A tyrosine in the last helix of a bacterial glutaredoxin domain-containing protein stands out in this site, because all three CDR loops of the starting binder, a 122-residue nanobody (VHH), touch it. The structures and binding effects described here are computed predictions, not experimental measurements.

Target sequence: MIIYVYSKCSTCQQAIRFLKQKKLFFTCKEILEQAPSLQELQKMFHYQNENLKKLFNTSGKLYRELQIAEKMPSLTKEDALVLLSKHGMLVKRPFFLGEGFGLVGFKEEEWNYYL

Starting nanobody: EVQLVESGGGLVQPGGSLRLSCAASGFTDGIFLMSWVRQAPGKGLEWIGRIKVADRVDYNPSLKSLVTISRDNSKNTLYLQMNSLRAEDTATYYCARDPPGGGGRGFAFDIWGQGTTVTVSS

Co-folded model of the target and the binder:
Amino acid sequence: MIIYVYSKCSTCQQAIRFLKQKKLFFTCKEILEQAPSLQELQKMFHYQNENLKKLFNTSGKLYRELQIAEKMPSLTKEDALVLLSKHGMLVKRPFFLGEGFGLVGFKEEEWNYYL
Amino acid sequence: EVQLVESGGGLVQPGGSLRLSCAASGFTDGIFLMSWVRQAPGKGLEWIGRIKVADRVDYNPSLKSLVTISRDNSKNTLYLQMNSLRAEDTATYYCARDPPGGGGRGFAFDIWGQGTTVTVSS
């Protein structure tokens, strides 16, 4: 299982503590150093019921600077996923890929349902 | 493409035990979030429990002492062990897949088996 985090983000730190408390094995990657791959983003898109907005860090500076909210109605899934793969700070974090499921953002109730 | 097939149902006496199986095929991402659900004649669906990552299981609190859910990954098969069976456990038993994401959707199963019938009668 793999998780992409921003190490200074408190929500990401909560997710790491949650996984360690459950004694689960996972690979942790810094999202600033490595965005999720296109294949990983395609999997997460599927797991998030094909909701593109869920994959975006909508509260982030880059999201605002690129005016993603205004572009979202016309943005194809292909272009959006490529964009996310090039800019880790656009990706909603924590970004967790399990075996047969995926989670974005940390909510303990949701994470307990899968983990 | 993906299929779930329950088996192991039948007639059993009160106080008896039974193990149901759910054979899964066609799952490219494996079998990670699966539930057992039952429906007694003329009644609604009752969730029994869910097996999740690392074989952890959440049970319906009212059934927790009567059932055990397990998995054999080498056979892509889930099991439901039932003990101390009573007439009220007479039902059709299903295995079902939870959707693989999207948070808090609970019981929105997207793939179901056809069910196996358990009758508890003396």

Numbering is sequential along each chain and follows no antibody scheme. The tyrosine is target Y113, met by binder L33 in CDR1, R50 in CDR2 and D98 in CDR3. Its neighbour, target Y114, hydrogen-bonds to the CDR3 backbone. All substitutions are in the binder, and each variant is made from the best design so far, called the parent.

## Variant 1: G103→L

Predicted binding to the target is reduced after G103→L. In the parent, this CDR3 glycine hydrogen-bonds through its backbone to target E110. The variant has no reliable pose, so the cause is a guess: leucine may crowd the loop or restrict a turn that glycine makes easily. The parent stays.

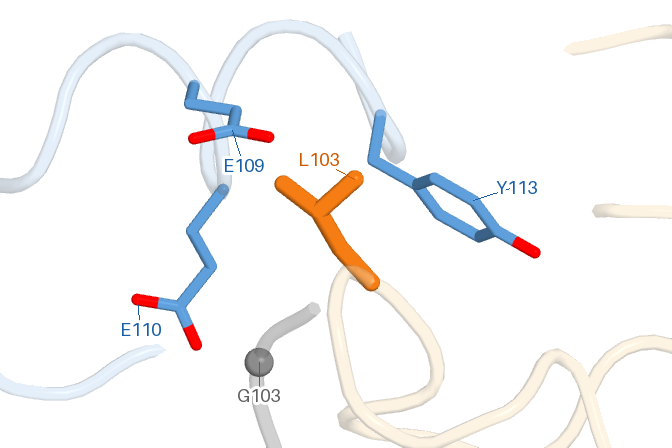
G103→L laid onto the parent's pose near target E109, E110 and Y113, with the old side chain gray, the new one orange and target residues blue. Only one of the repeated predictions is pictured each time, with dashes for its possible hydrogen bonds; the text goes by what most predictions agree on, which may be fewer bonds.

## Variant 2: P99→L

The P99→L change badly hurts predicted binding and is dropped. Binder P99 makes a backbone hydrogen bond to target Y114, while the leucine variant cannot be placed with confidence. Since that contact uses the main chain, proline may matter for the way its ring shapes CDR3.

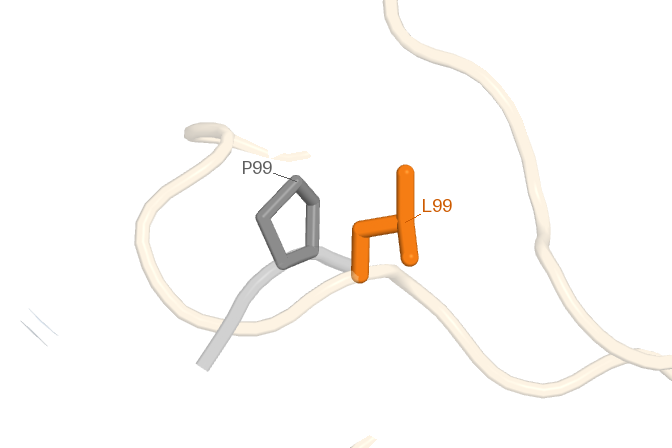
P99→L, with no target residue close enough to be drawn.

## Variant 3: K52→I, G103→N

Swapping in K52→I and G103→N is expected to leave a much weaker binder, and neither is kept. In CDR2, K52 hydrogen-bonds to the backbone of target N112 and lies against target Y114 and L115. Isoleucine has no side-chain donor for that bond, and asparagine may disturb binder G103's backbone bond to target E110. No dependable pose emerges, and the two effects cannot be separated.

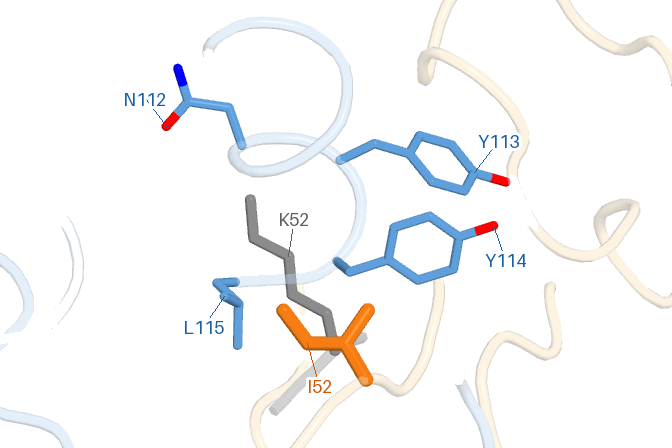
K52→I beside target N112, Y113, Y114 and L115.

## Variant 4: I31→L, P100→Q, G106→L

The variant with I31→L, P100→Q and G106→L shows improved predicted binding and becomes the parent. Binder P100 rests on target Y47 and F101 and pairs its backbone with that of target G102. Glutamine keeps the pairing and the Y47 contact, and adds hydrogen bonds to target H46 and the backbone of target G100. Its amide can both donate and accept, which appears to suit this polar edge.

Binder L106 packs against target Y113, which glycine only grazes, and binder R50, P99 and F107 also gain contacts with that tyrosine. Position 31 in CDR1 has no consistent target contact before or after. Positions 100 and 106 are both plausible contributors, but neither is tested alone.

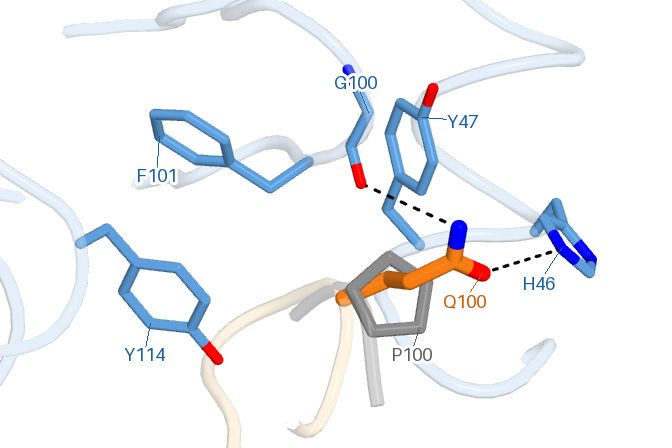
P100→Q among target H46, Y47, G100, F101 and Y114.

## Variant 5: D29→T, L33→R, Q100→W

After D29→T, L33→R and Q100→W, modelled binding is sharply reduced, so the parent stands. In CDR1, D29 hydrogen-bonds to target Y47 and touches target G100, while L33 lies against target F101 and Y114. The variant has no trustworthy pose. Arginine brings a charge to an aromatic patch and tryptophan cannot reproduce the hydrogen bonding of binder Q100, but any of the three could be responsible.

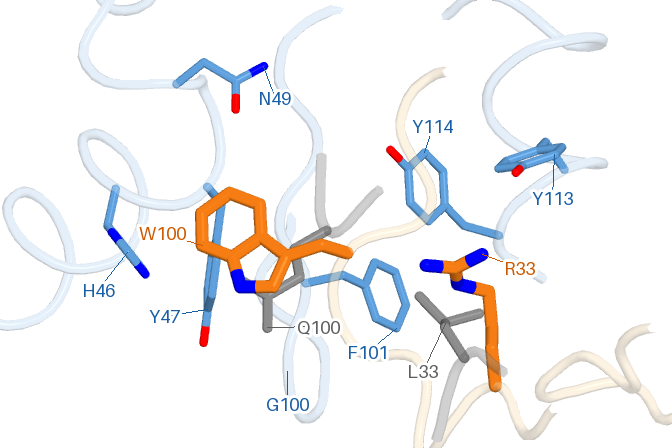
Q100→W and L33→R with target H46, Y47, F101, Y113 and Y114 among the residues drawn.

## Variant 6: T28→E, Q100→F

Together, T28→E and Q100→F hurt predicted binding severely and are discarded. Binder T28 in CDR1 has no lasting target contact, whereas phenylalanine removes the amide that bonds to target H46 and G100. That makes position 100 the likelier cause, although the pose is uncertain and the added charge may also matter.

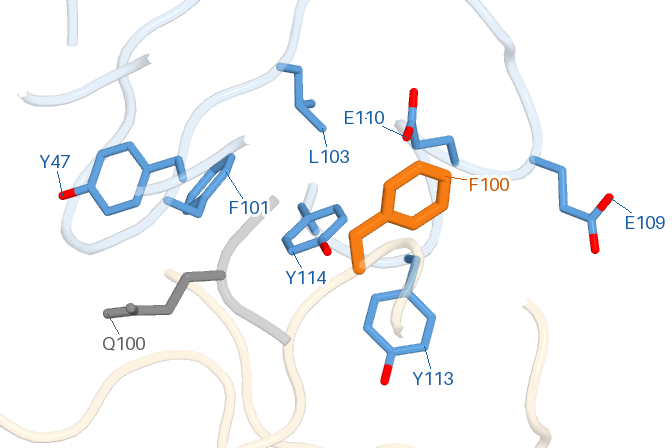
Q100→F laid onto the parent's pose, with target Y47, F101, L103, E109, E110, Y113 and Y114.

## Variant 7: G104→V

Swapping in G104→V is predicted to make the nanobody a weaker binder, and the parent is retained. This CDR3 glycine makes no stable contact, while valine reaches target Y113. In exchange, binder R50 loses its bond to the Y113 backbone, binder P99 leaves the same tyrosine, and binder D29 leaves target G100. In this setting, the new contact seems to unsettle existing ones.

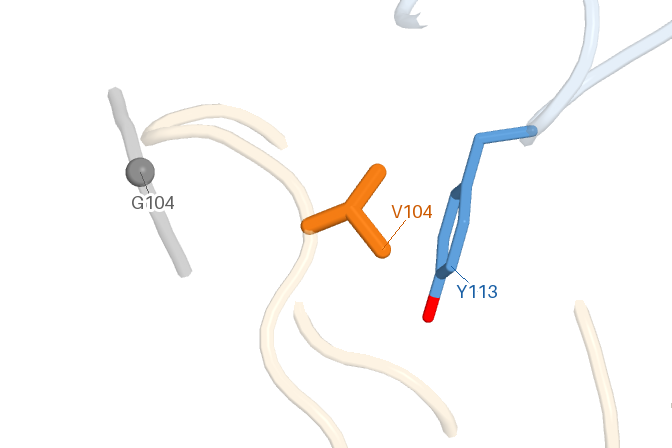
G104→V beside target Y113, with the parent laid onto the variant's pose.

## Variant 8: D29→W, F107→M

The D29→W, F107→M variant shows greatly reduced binding in the prediction and is set aside. In the parent, D29 hydrogen-bonds to target Y47, and F107 in CDR3 meets target Y113 through packing and a backbone hydrogen bond. The new contacts cannot be assigned reliably. Tryptophan may be too bulky, or methionine a poor stand-in for the ring.

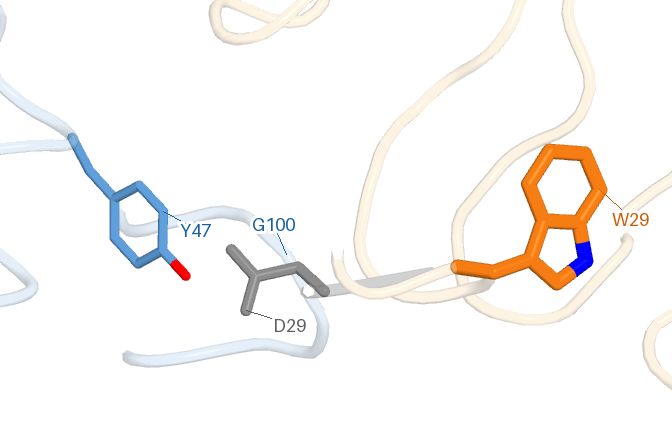
D29→W laid onto the parent's pose near target Y47 and G100.

## Variant 9: G102→D

Computed binding falls steeply after G102→D, so glycine stays. Binder G102 in CDR3 brushes target Y47, Q48, G102, E110 and Y114, which suggests little room for a side chain. Aspartate would also put a negative charge near target E110. Both explanations are inferences, as the variant has no convincing pose.

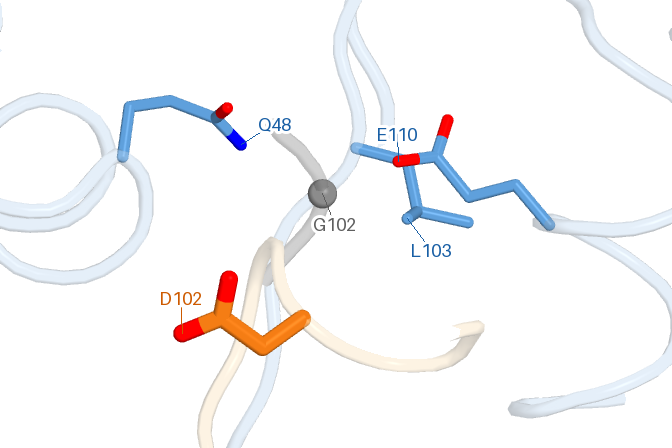
G102→D laid onto the parent's pose near target Q48, L103 and E110.

## Variant 10: F32→R, D98→Y, G102→N

Combining F32→R, D98→Y and G102→N does heavy damage to predicted binding, and none is kept. In the parent, F32 in CDR1 lies against target E99, and D98 hydrogen-bonds to and packs against target Y113. With no reliable pose, the cause is open, though even neutral asparagine may be too large for binder position 102.

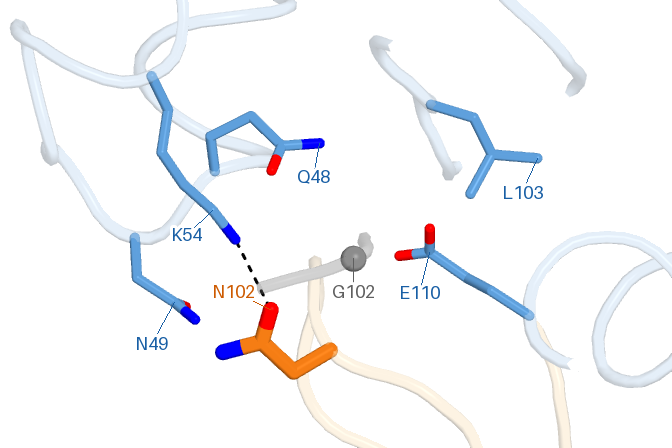
G102→N with target Q48, N49, K54, L103 and E110.

## Variant 11: D98→P, G104→V

Swapping in D98→P and G104→V is expected to give a stronger binder, and this variant becomes the parent. Proline gives up aspartate's hydrogen bond to target Y113 but still rests on that residue. Binder V104 now lies against target E109 and E110, whose side chains offer nonpolar carbons below their charged tips. The backbone bond to target E110 passes from binder G103 to G102. Binder Q100 gains packing with target G100 and F101, while binder P99 and L106 lose theirs with Y113.

Variant 7 puts the same valine into the same parent, so D98→P accounts for the difference between the two results. Proline may reshape CDR3 so that valine lands on a more suitable surface. Whether it would help without valine is untested.

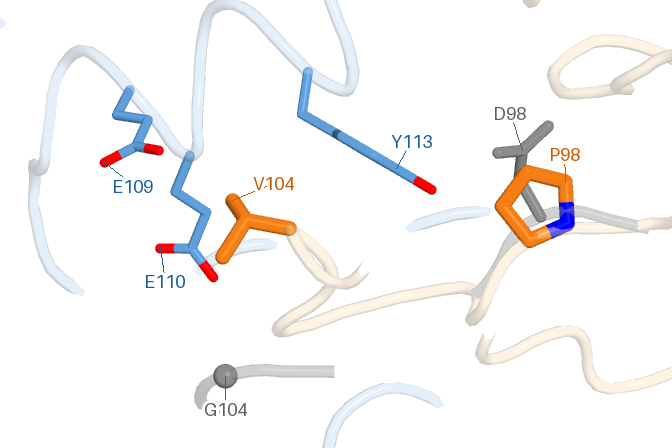
D98→P and G104→V beside target E109, E110 and Y113.

## Variant 12: L33→W, A54→I, G101→H

The variant carrying L33→W, A54→I and G101→H shows far weaker modelled binding and goes no further. In the parent, L33 touches target Y114, A54 in CDR2 skims target L24, and the backbone of G101 bonds to target Y114 and the backbone of target Y47. Every substitution adds bulk, so crowding is plausible, but no firm pose is available to locate it.

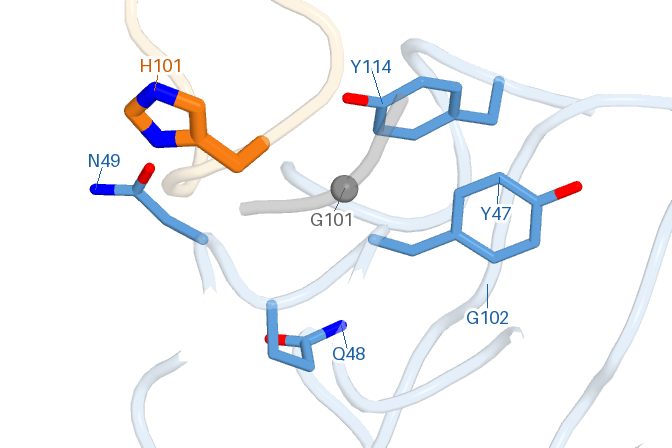
G101→H among target Y47, Q48, N49, G102 and Y114.

## Variant 13: F107→L

Predicted binding improves after F107→L, which is carried forward into the new parent. By this stage, position 107 has no persistent target contact as either phenylalanine or leucine. The only change at the interface is that binder Q100 stops packing against target G100, so the contacts do not explain the gain.

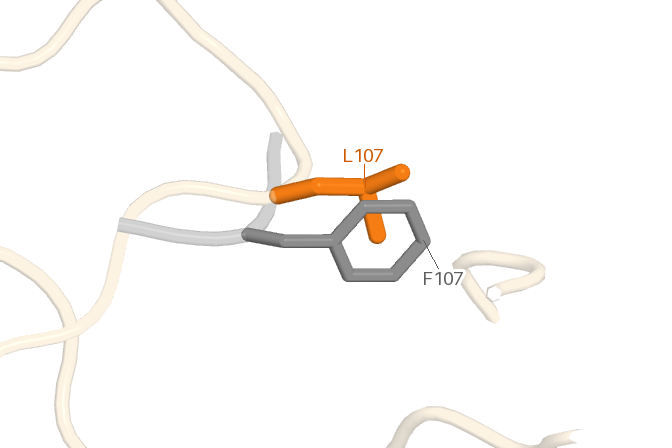
F107→L, with no target residue near enough to be shown.

## Variant 14: F32→T, Q100→V

The F32→T and Q100→V pair strongly hurts predicted binding and is rejected. Position 32 trades its contact with target E99 for one with target F101. Valine touches target H46 and Y47 but makes none of glutamine's hydrogen bonds. Binder P99 and G101 also lose their backbone bonds to target Y114, and binder P98 leaves target Y113 as binder L33 and V104 reach it. The new packing apparently cannot replace the polar network, though the loss cannot be assigned to one substitution.

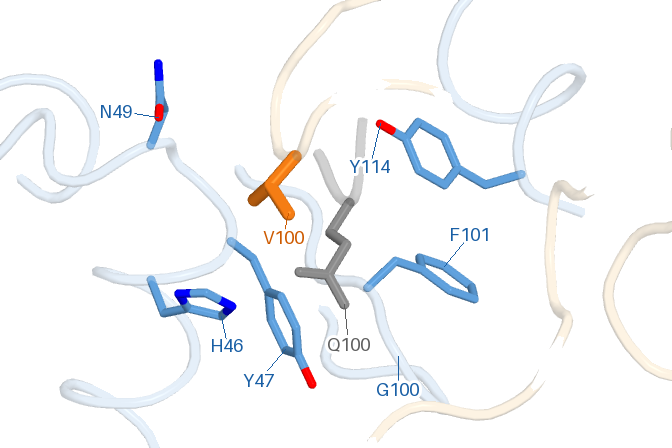
Q100→V among target H46, Y47, N49, G100, F101 and Y114.

## Variant 15: P99→W, G101→Q

Swapping in P99→W and G101→Q is predicted to leave a far weaker binder, so the parent remains. The original residues both bond through their backbones to target Y114, whereas tryptophan finds no regular partner and the new glutamine rests on target N49. Between them, binder Q100 loses its hydrogen bonds to target H46, G100 and G102. The loop seems to be displaced, at a cost that new packing by binder F32 does not offset.

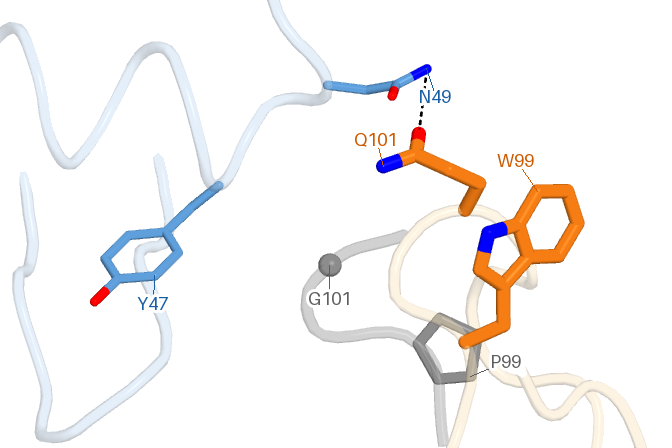
G101→Q and P99→W with target Y47 and N49, the parent laid onto the variant's pose.

## Variant 16: R50→E

The R50→E variant shows much poorer computed binding and is not kept. Arginine lies against target Y113 and hydrogen-bonds to its backbone, and glutamate still packs and hydrogen-bonds with that tyrosine. Binder V104 gains contact with Y113, and the bond to target E110 shifts from binder G102 back to G103. These modest changes hardly explain so large a loss. The charge reversal may be unfavourable near a target helix carrying E109 and E110.

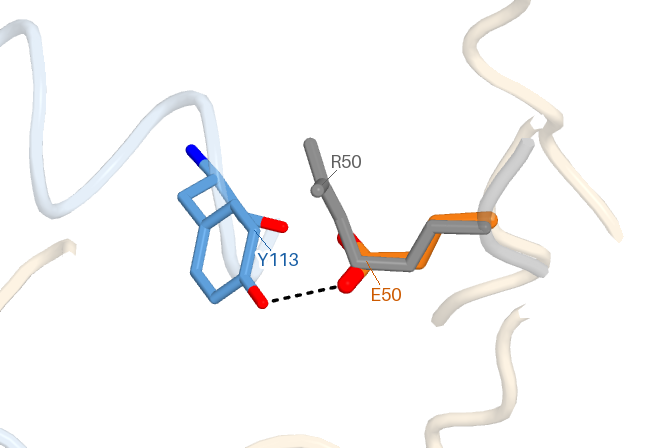
R50→E beside target Y113.

## Variant 17: D29→K, Q100→W, G102→Y

After D29→K, Q100→W and G102→Y, predicted binding is greatly reduced, and the parent is unchanged. There, D29 touches target G100, Q100 bonds to target H46 and nearby backbone, and binder G102 bonds to target E110. The variant cannot be positioned reliably. Large rings at binder positions 100 and 102 may obstruct the loop, though lysine could contribute too.

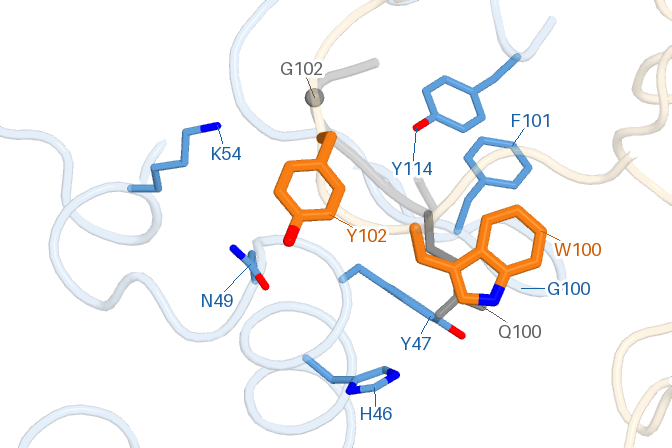
Q100→W and G102→Y with target H46, Y47, N49, K54, G100, F101 and Y114.

## What the target wants

The best design is variant 13, which carries I31→L, D98→P, P100→Q, G104→V, G106→L and F107→L. It is predicted to bind far better than the starting nanobody, with moderate confidence in the modelled interface.

Final sequence: EVQLVESGGGLVQPGGSLRLSCAASGFTDGLFLMSWVRQAPGKGLEWIGRIKVADRVDYNPSLKSLVTISRDNSKNTLYLQMNSLRAEDTATYYCARPPQGGGVRLLAFDIWGQGTTVTVSS

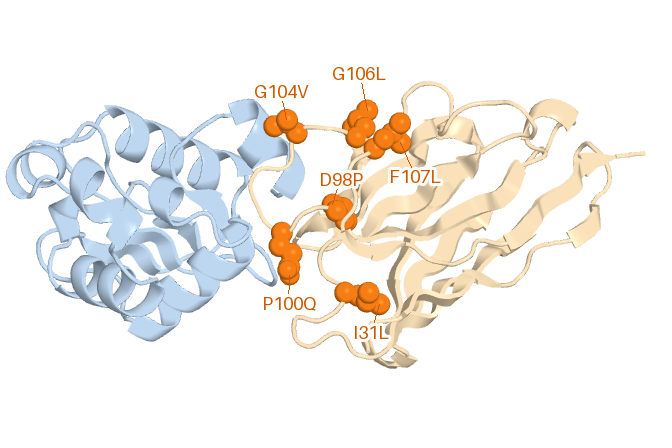
The whole final complex, with the target pale blue, the binder pale orange and side chains that differ from the start as orange spheres.

The predictions favor a CDR3 whose backbone lies close against the target, with binder positions 99 to 103 hydrogen-bonding to target Y47, G102, E110 and Y114. That stretch does best with proline at 99, glycines at 101 to 103, and glutamine at 100 to reach target H46 and the backbone of target G100. Valine at binder 104 is favored when paired with proline at 98, and leucine is then preferred to phenylalanine at 107 for reasons that remain unclear.

Around this loop, the best model has binder R50 on target Y113, nonpolar L33 on target Y114, and K52, V53 and R56 along the target's C-terminal end. Binder D29 and F32 cover target G100 and E99. Of these supporting positions, only 50 is tested alone.

The predictions argue against replacing P99, adding side chains at binder 101 to 103, and placing an acid at binder 50 or 102. Aromatic residues or valine at binder 100 also fare poorly, though always alongside other substitutions. Extra packing that costs the central loop its hydrogen-bond network is a trade to avoid.